# Fitting a helical minibinder to thioredoxin domain-containing protein 17

An exposed hydrophobic side chain offers a binder something to cover, but covering it can also strip water from nearby polar groups, which then need new partners. This site on thioredoxin domain-containing protein 17, from Endopterygota, posed that problem: leucines, methionines and prolines lay among charged residues, spread over helices, strands and loops.

Target sequence: MVVTHNVKGYDEFTKKMEELENGDEPVHVLFSGGKDEKGESWCPYCVKAEPVIHDALKKAPGNSHFVHVDVGERAYWKDLNCPFRKDPNTHLIFLPTLLRWKRPQRLDGERCSNQDLVEMMFEDED

Starting binder sequence: DNYELEERRERLEERKKIYYKKLEAYEKKVQIAQDKYYEMMLKARAKGQKGLKRKLDALISMLLRKITELYEEIQEVEEELEELEDALED

A model of the two together, with the target as the first chain:
């Protein structure tokens, strides 16, 4: 029931969010460090969080959207000019970050591996 | 001439460092406010805390706006630095 989207990089992210802007359904966004040549994210907390978040998606509203954003390589993320850090709608501080689009709350870092918190993010109405 | 441009570049770089220090401080305040928000929500899973939820939402939103303002200041400094770099290449 949850519609899942996968995007890579800031340009694809912004285009996807523009496509979803005209809907009224909840949109949750997970930002993760990109995967290396072996298919594993360079971000250990992202690796730990992924199964927790995917399991908790069962608690998301049936018509909602889930956008998984590959932020890119570690060097790109560590650059203070990284657009994901500067964007007024994200202001990412850590990876991973799970947020509901256009809401101030976010879960970041190790908190994205806390089952109760992640489920609460998906269940939170208004 | 180049001495004056180099002095200005150093002052702009110092200003940028100050802005990044302030940015880091606000980022920490966001983390603290977010921790309070979720700790309270977990403890009060039963409904009845709409007023406090609204206050914490507003606080976090205000802190994020301060971060936006700092990034705007940093961008202005970076634009001035770029102009100086062009002038120094002459």
């Amino acid at each position: 029931m949850v519609v899942t989207h996968n995007v890579k990089g800031y340009d694809e992210f912004t285009k996807k969010m523009e496509e979803l802007e005209n809907g009224d359904e909840p949109v949750h966004v997970l930002f993760s460090g990109g995967k290396d040549e072996k298919g594993e994210s360079w971000c250990p907390y992202c690796v730990k969080a992924e199964p927790v978040i995917h399991d908790a998606l069962k608690k998301a509203p049936g018509n909602s959207h889930f956008v998984h954003v590959d932020v890119g390589e570690r060097a790109y993320w560590k650059d203070l000019n990284c657009p994901f850090r500067k964007d007024p709608n994200t202001h990412l501080i850590f990876l991973p970050t799970l947020l509901r689009w256009k809401r101030p709350q976010r879960l970041d870092g190790e908190r994205c591996s806390n089952q109760d918190l992640v489920e609460m993010m998906f269940e939170d109405e208004d | 001439d180049n001495y004056e441009l180099e002095e200005r570049r150093e002052r702009l770089e110092e200003r940028k460092k100050i802005y990044y220090k302030k940015l880091e401080a606000y980022e920490k305040k966001v983390q603290i406010a977010q921790d309070k928000y979720y700790e309270m929500m977990l403890k009060a899973r039963a409904k009845g805390q709409k007023g406090l939820k609204r206050k914490l939402d507003a606080l976090i939103s205000m802190l994020l706006r301060k971060i936006t303002e700092l990034y705007e200041e940093i961008q202005e400094v970076e634009e001035e630095l770029e102009e100086l770099e062009d002038a120094l290449e002459d």

The 90-residue binder met the site mainly through helices 1 and 2. Each step tested mutations against the working design, the best sequence up to that point. All structures and binding effects were predicted by computer, and none was measured.

## 1. A46->G

A46->G outperformed the starting binder in silico and became the working design. Neither residue at this loop position held a steady contact with the target, and binder L64 lost its packing on target P104. Glycine allows more backbone conformations, which may have suited the loop, but the contacts did not explain the gain.

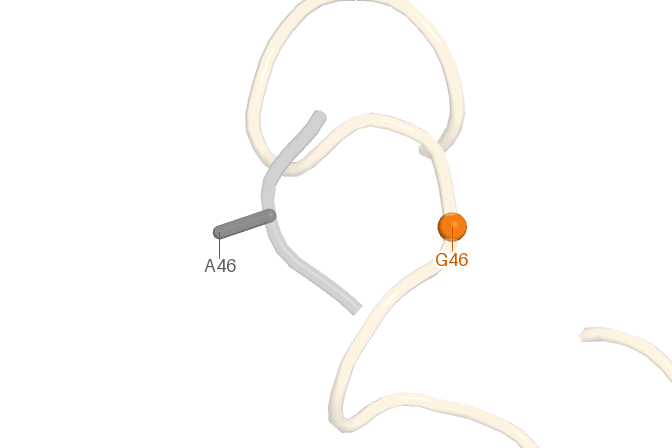
A46->G, with the old binder laid onto the new pose, in the close-up colours of gray for old side chains, orange for new and blue for target residues, none of which is near enough to draw here. Each close-up shows one of several predicted models, with close polar atoms joined by dashes; a bond that most other predictions lack is treated as absent in the text.

## 2. R45->E/D57->Q

R45->E/D57->Q was predicted to bind far worse and was discarded. In the loop, arginine had rested against target M120, whereas glutamate found no steady partner. On helix 2, glutamine kept aspartate's contact with target P104 but lost the hydrogen bond to target Q105. The pose also shifted, and the cost could not be divided between the mutations.

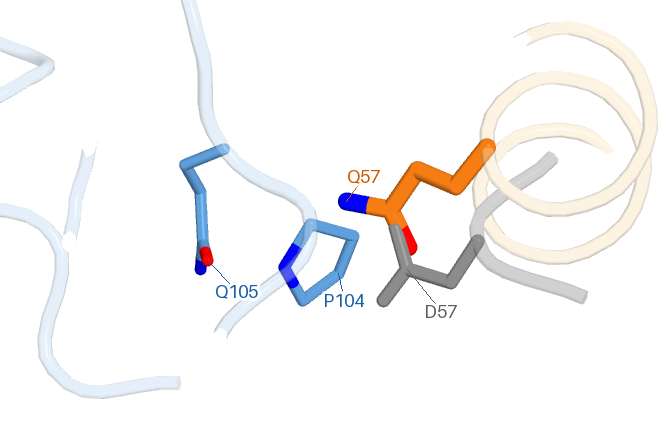
D57->Q beside target P104 and Q105.

## 3. Y71->T

Y71->T underperformed by a wide margin in silico and was rejected. From helix 2, tyrosine had lain against target R85, K86 and H91; threonine kept only K86 of these and picked up target L80. A broad ring can cover both a histidine and the aliphatic stems of basic residues, a task for which threonine was probably too small.

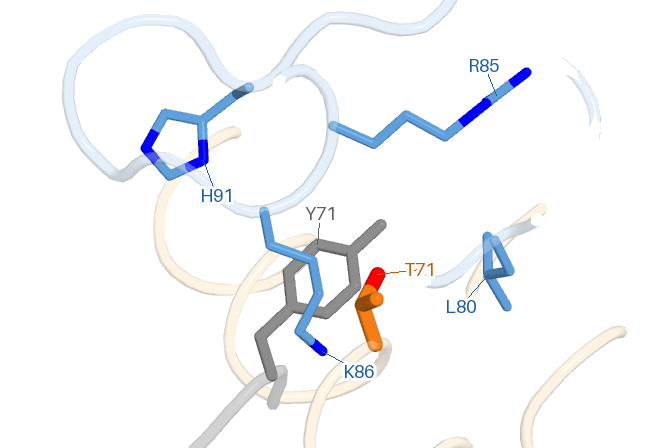
Y71->T with target L80, R85, K86 and H91.

## 4. E27->S

With E27->S, predicted binding was worse, so glutamate stayed. Both side chains packed from helix 1 onto target I93, and binder L64 even gained a backbone hydrogen bond to target H91. The contacts gave no clear cause, although serine offers less carbon surface and is a weaker helix former.

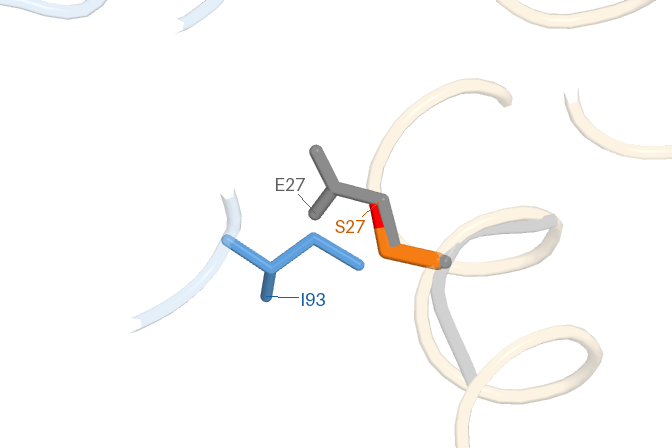
E27->S next to target I93.

## 5. Q31->L/Q34->E

Q31->L/Q34->E underperformed in silico and was dropped. On helix 1, Q31 had packed on target F94, while Q34 had grazed target P104, Q105 and R106. The mutant adopted a different pose, with leucine against target K78 and L80, and glutamate touching target F94 and hydrogen bonding to target W77. The pair apparently favored another, poorer arrangement.

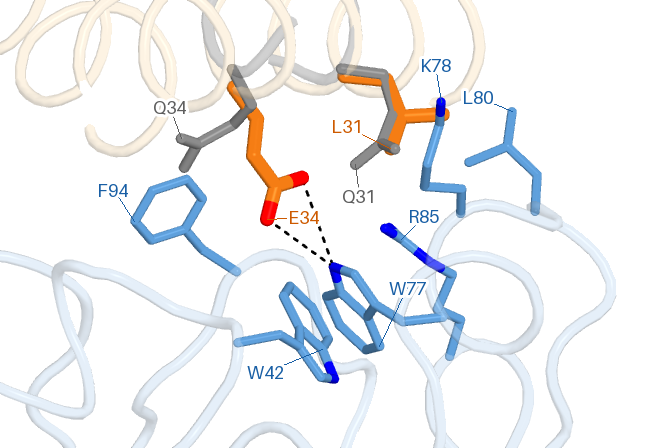
Q31->L/Q34->E, with the old binder laid onto the new pose, near target W77, K78, L80 and F94.

## 6. R45->F

R45->F was predicted to bind worse and was not kept. Like glutamate in step 2, phenylalanine failed to hold the loop's contact with target M120. Binder I67 and T68 also lost their packing on target H91 and P88, respectively. Hydrophobicity alone seemed insufficient here; arginine's long, flexible chain may have reached the methionine more easily.

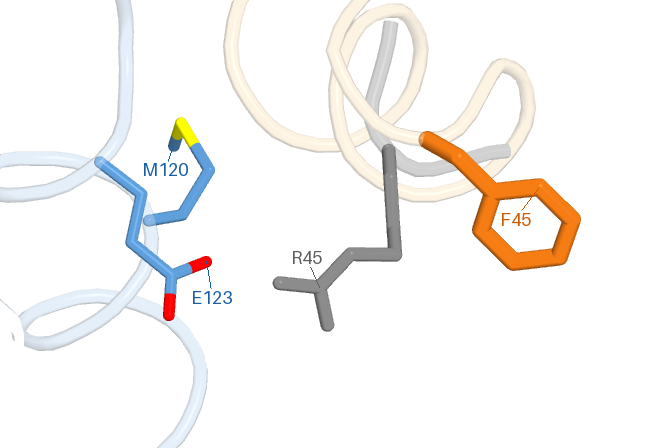
R45->F with target M120 and E123.

## 7. I67->Q/T68->H

Predicted binding was far worse for I67->Q/T68->H, and the working design stood. On helix 2, I67 had packed on target H91, while T68 had hydrogen bonded to it and touched target P88. Glutamine contacted target I93 instead. The new histidine packed on P88 and H91 but bonded to the backbone of target K86, and binder Y71 lost its contact with H91. Disruption around that target histidine was a plausible cause, though neither mutation was tested alone.

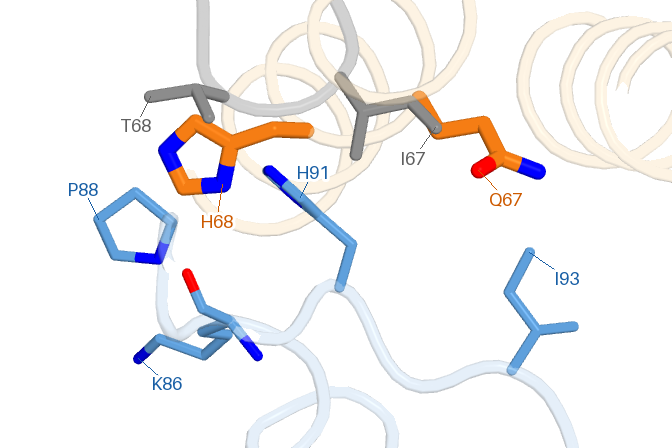
I67->Q/T68->H among target K86, P88, H91 and I93.

## 8. Q31->T/Y38->W

Q31->T/Y38->W outperformed the working design in silico and replaced it. Both positions lay on helix 1. Threonine only brushed target I93 and F94, where glutamine had packed on F94. Tryptophan preserved tyrosine's hydrogen bond to the target R106 backbone and its packing on target L107 and L117, while exchanging target R111 for M121.

Nearby, binder Q34 gained packing on target Q105 and a hydrogen bond to the R106 backbone. Binder V30 met target I93, although binder M41 left target M120. An indole can cover a larger hydrophobic patch while still donating a hydrogen bond, which plausibly helped, but the credit belonged to the pair.

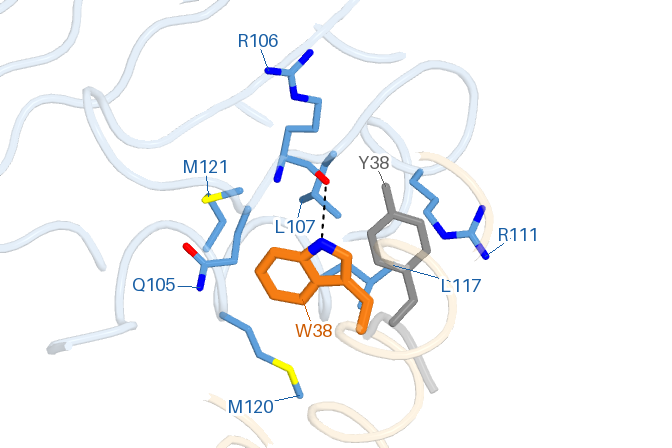
Y38->W with target R106, L107, R111, L117 and M121.

## 9. W38->Y/D57->M

W38->Y/D57->M was predicted to bind far worse and was set aside. The restored tyrosine packed on target R106, L107 and L117, but lacked tryptophan's backbone hydrogen bond and its reach to target M121. Methionine at 57 touched target P104 and Q105 without aspartate's hydrogen bond. Binder Q34 also lost its bonds to the target backbone at P104 and R106. The polar network had thinned, and either mutation could have been responsible.

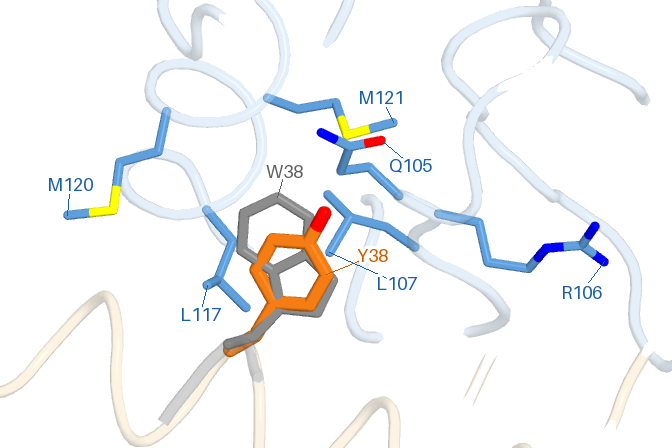
W38->Y with target R106, L107, L117 and M121.

## 10. Y20->F/D57->L

Y20->F/D57->L left predicted binding about the same and was not adopted. On helix 1, phenylalanine covered target L80 as tyrosine had. Leucine, like methionine before it, packed on target P104 and Q105 without a hydrogen bond, while binder R45 gained a salt bridge to target E123. The bond from D57 thus seemed dispensable, which pointed toward the loss of tryptophan in step 9 without proving it the cause.

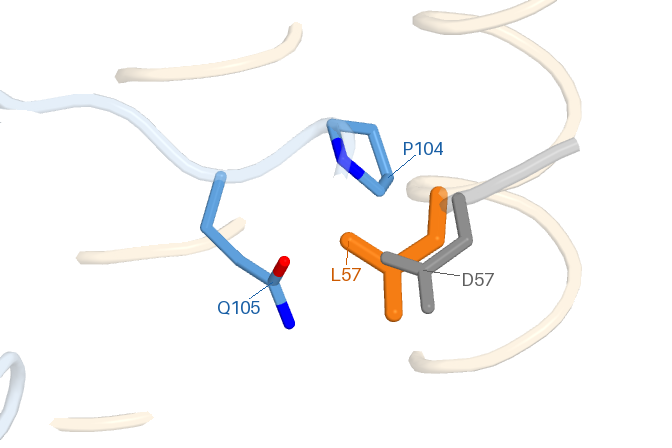
D57->L beside target P104 and Q105.

## 11. D35->E

D35->E made no appreciable difference in silico, so aspartate remained. Its salt bridge from helix 1 to target R111 gave way to a glancing contact, and binder L42 lost its packing on target M120. Salt bridges exposed to water often contribute little, which may have been true here.

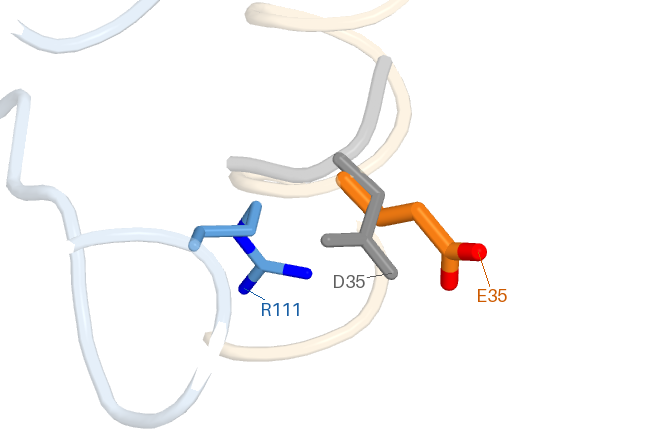
D35->E near target R111.

## 12. E78->D

For E78->D, predicted binding was essentially unchanged, and glutamate was retained. This helix 2 residue had only skimmed target N81, and the shorter aspartate made no steady contact. The position probably lay too far out on the rim to matter much.

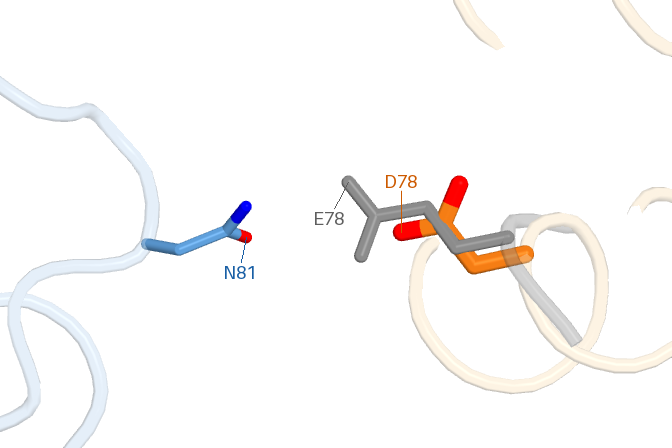
E78->D near target N81.

## 13. V30->F/I60->V

V30->F/I60->V performed on a par with the working design in silico and was not carried forward. On helix 1, phenylalanine kept valine's contact with target I93 and added target R106, which binder Q34 stopped packing against. On helix 2, the smaller valine still reached target P104. Contacts appeared to be redistributed without net benefit.

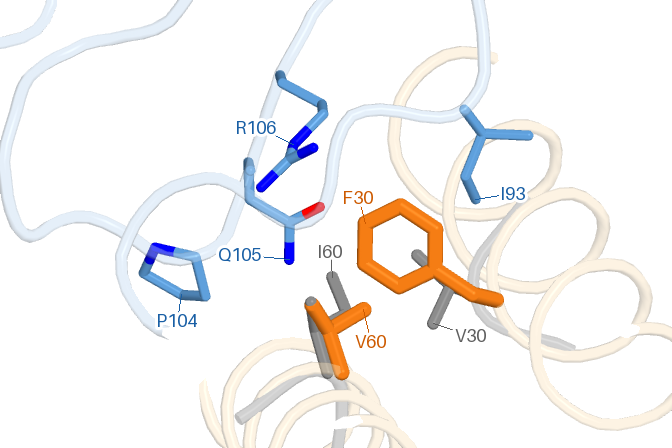
V30->F/I60->V with target I93, P104, Q105 and R106.

## 14. E24->R

E24->R was predicted to bind about equally well and was passed over. Glutamate on helix 1 had no steady partner, and arginine only grazed target L80. The charge reversal was probably tolerated because the position stayed largely in solvent.

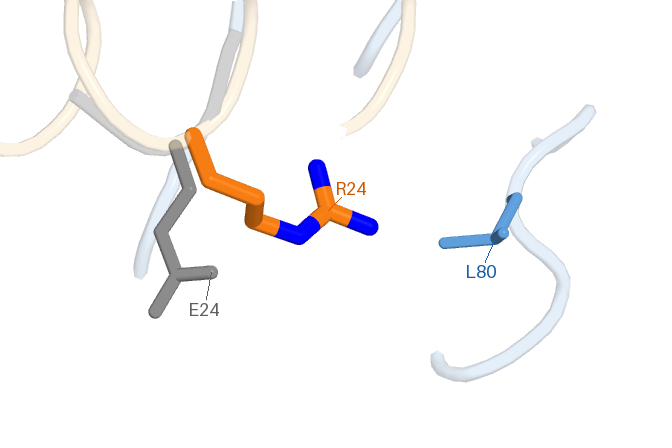
E24->R near target L80.

## 15. D35->Q/S61->E

Little changed in silico with D35->Q/S61->E, and the working design was kept. Glutamine gave up the salt bridge to target R111, while glutamate on helix 2 packed on target P104, which serine had hardly reached. Binder K53 also lost its salt bridge to target D124. As in step 11, the ion pair at position 35 appeared expendable.

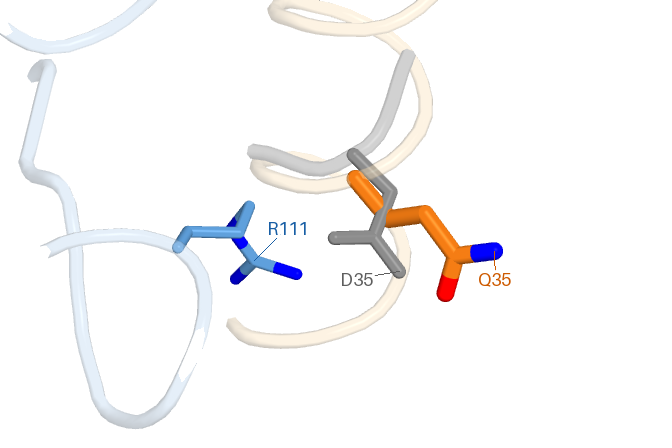
D35->Q near target R111.

## 16. S61->Y/L64->T

S61->Y/L64->T roughly matched the working design in silico and did not displace it. On helix 2, tyrosine added packing on target P104, while threonine reduced leucine's packing on target H91 to light contact with H91 and P88. The two effects may have cancelled, or both may have been small.

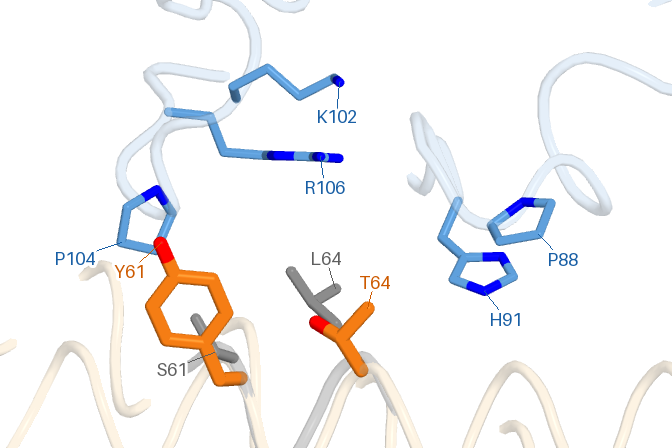
S61->Y/L64->T with target P88, H91, P104 and R106.

## What the target asked of a binder

The best design came from step 8 and carried Q31->T/Y38->W/A46->G. It was predicted to bind far better than the starting binder, with a confidently modelled interface.

Final binder sequence: DNYELEERRERLEERKKIYYKKLEAYEKKVTIAQDKYWEMMLKARGKGQKGLKRKLDALISMLLRKITELYEEIQEVEEELEELEDALED

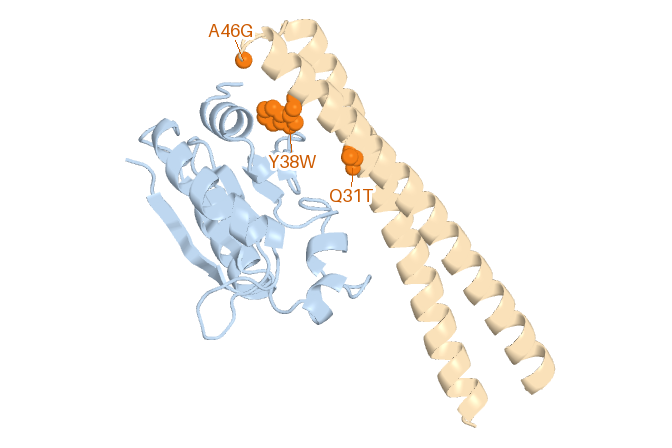
The final complex, with the target pale blue, the binder pale orange and the side chains that differ from the start as orange spheres.

The predictions favored two anchoring regions. On helix 1, tryptophan at binder position 38, introduced with T31, covered target L107, L117 and M121 and bonded to the R106 backbone, while glutamine at 34 supplied further backbone hydrogen bonds. On helix 2, a large aromatic at 71 lay across target R85, K86 and H91, with hydrophobic I67 and hydrogen-bonding T68 also engaging H91.

Glutamate at binder position 27 and arginine and glycine at loop positions 45 and 46 were also preferred, for less certain reasons. Positions 24, 35 and 78 tolerated the polar replacements tried, and extra bulk at 30 or 61 brought no predicted gain in the pairs tested. The changes to avoid were shrinking Y71 or E27, replacing R45, and the paired mutations that disturbed the contacts around target H91 or the hydrogen bonds and packing of binder Q34 and W38.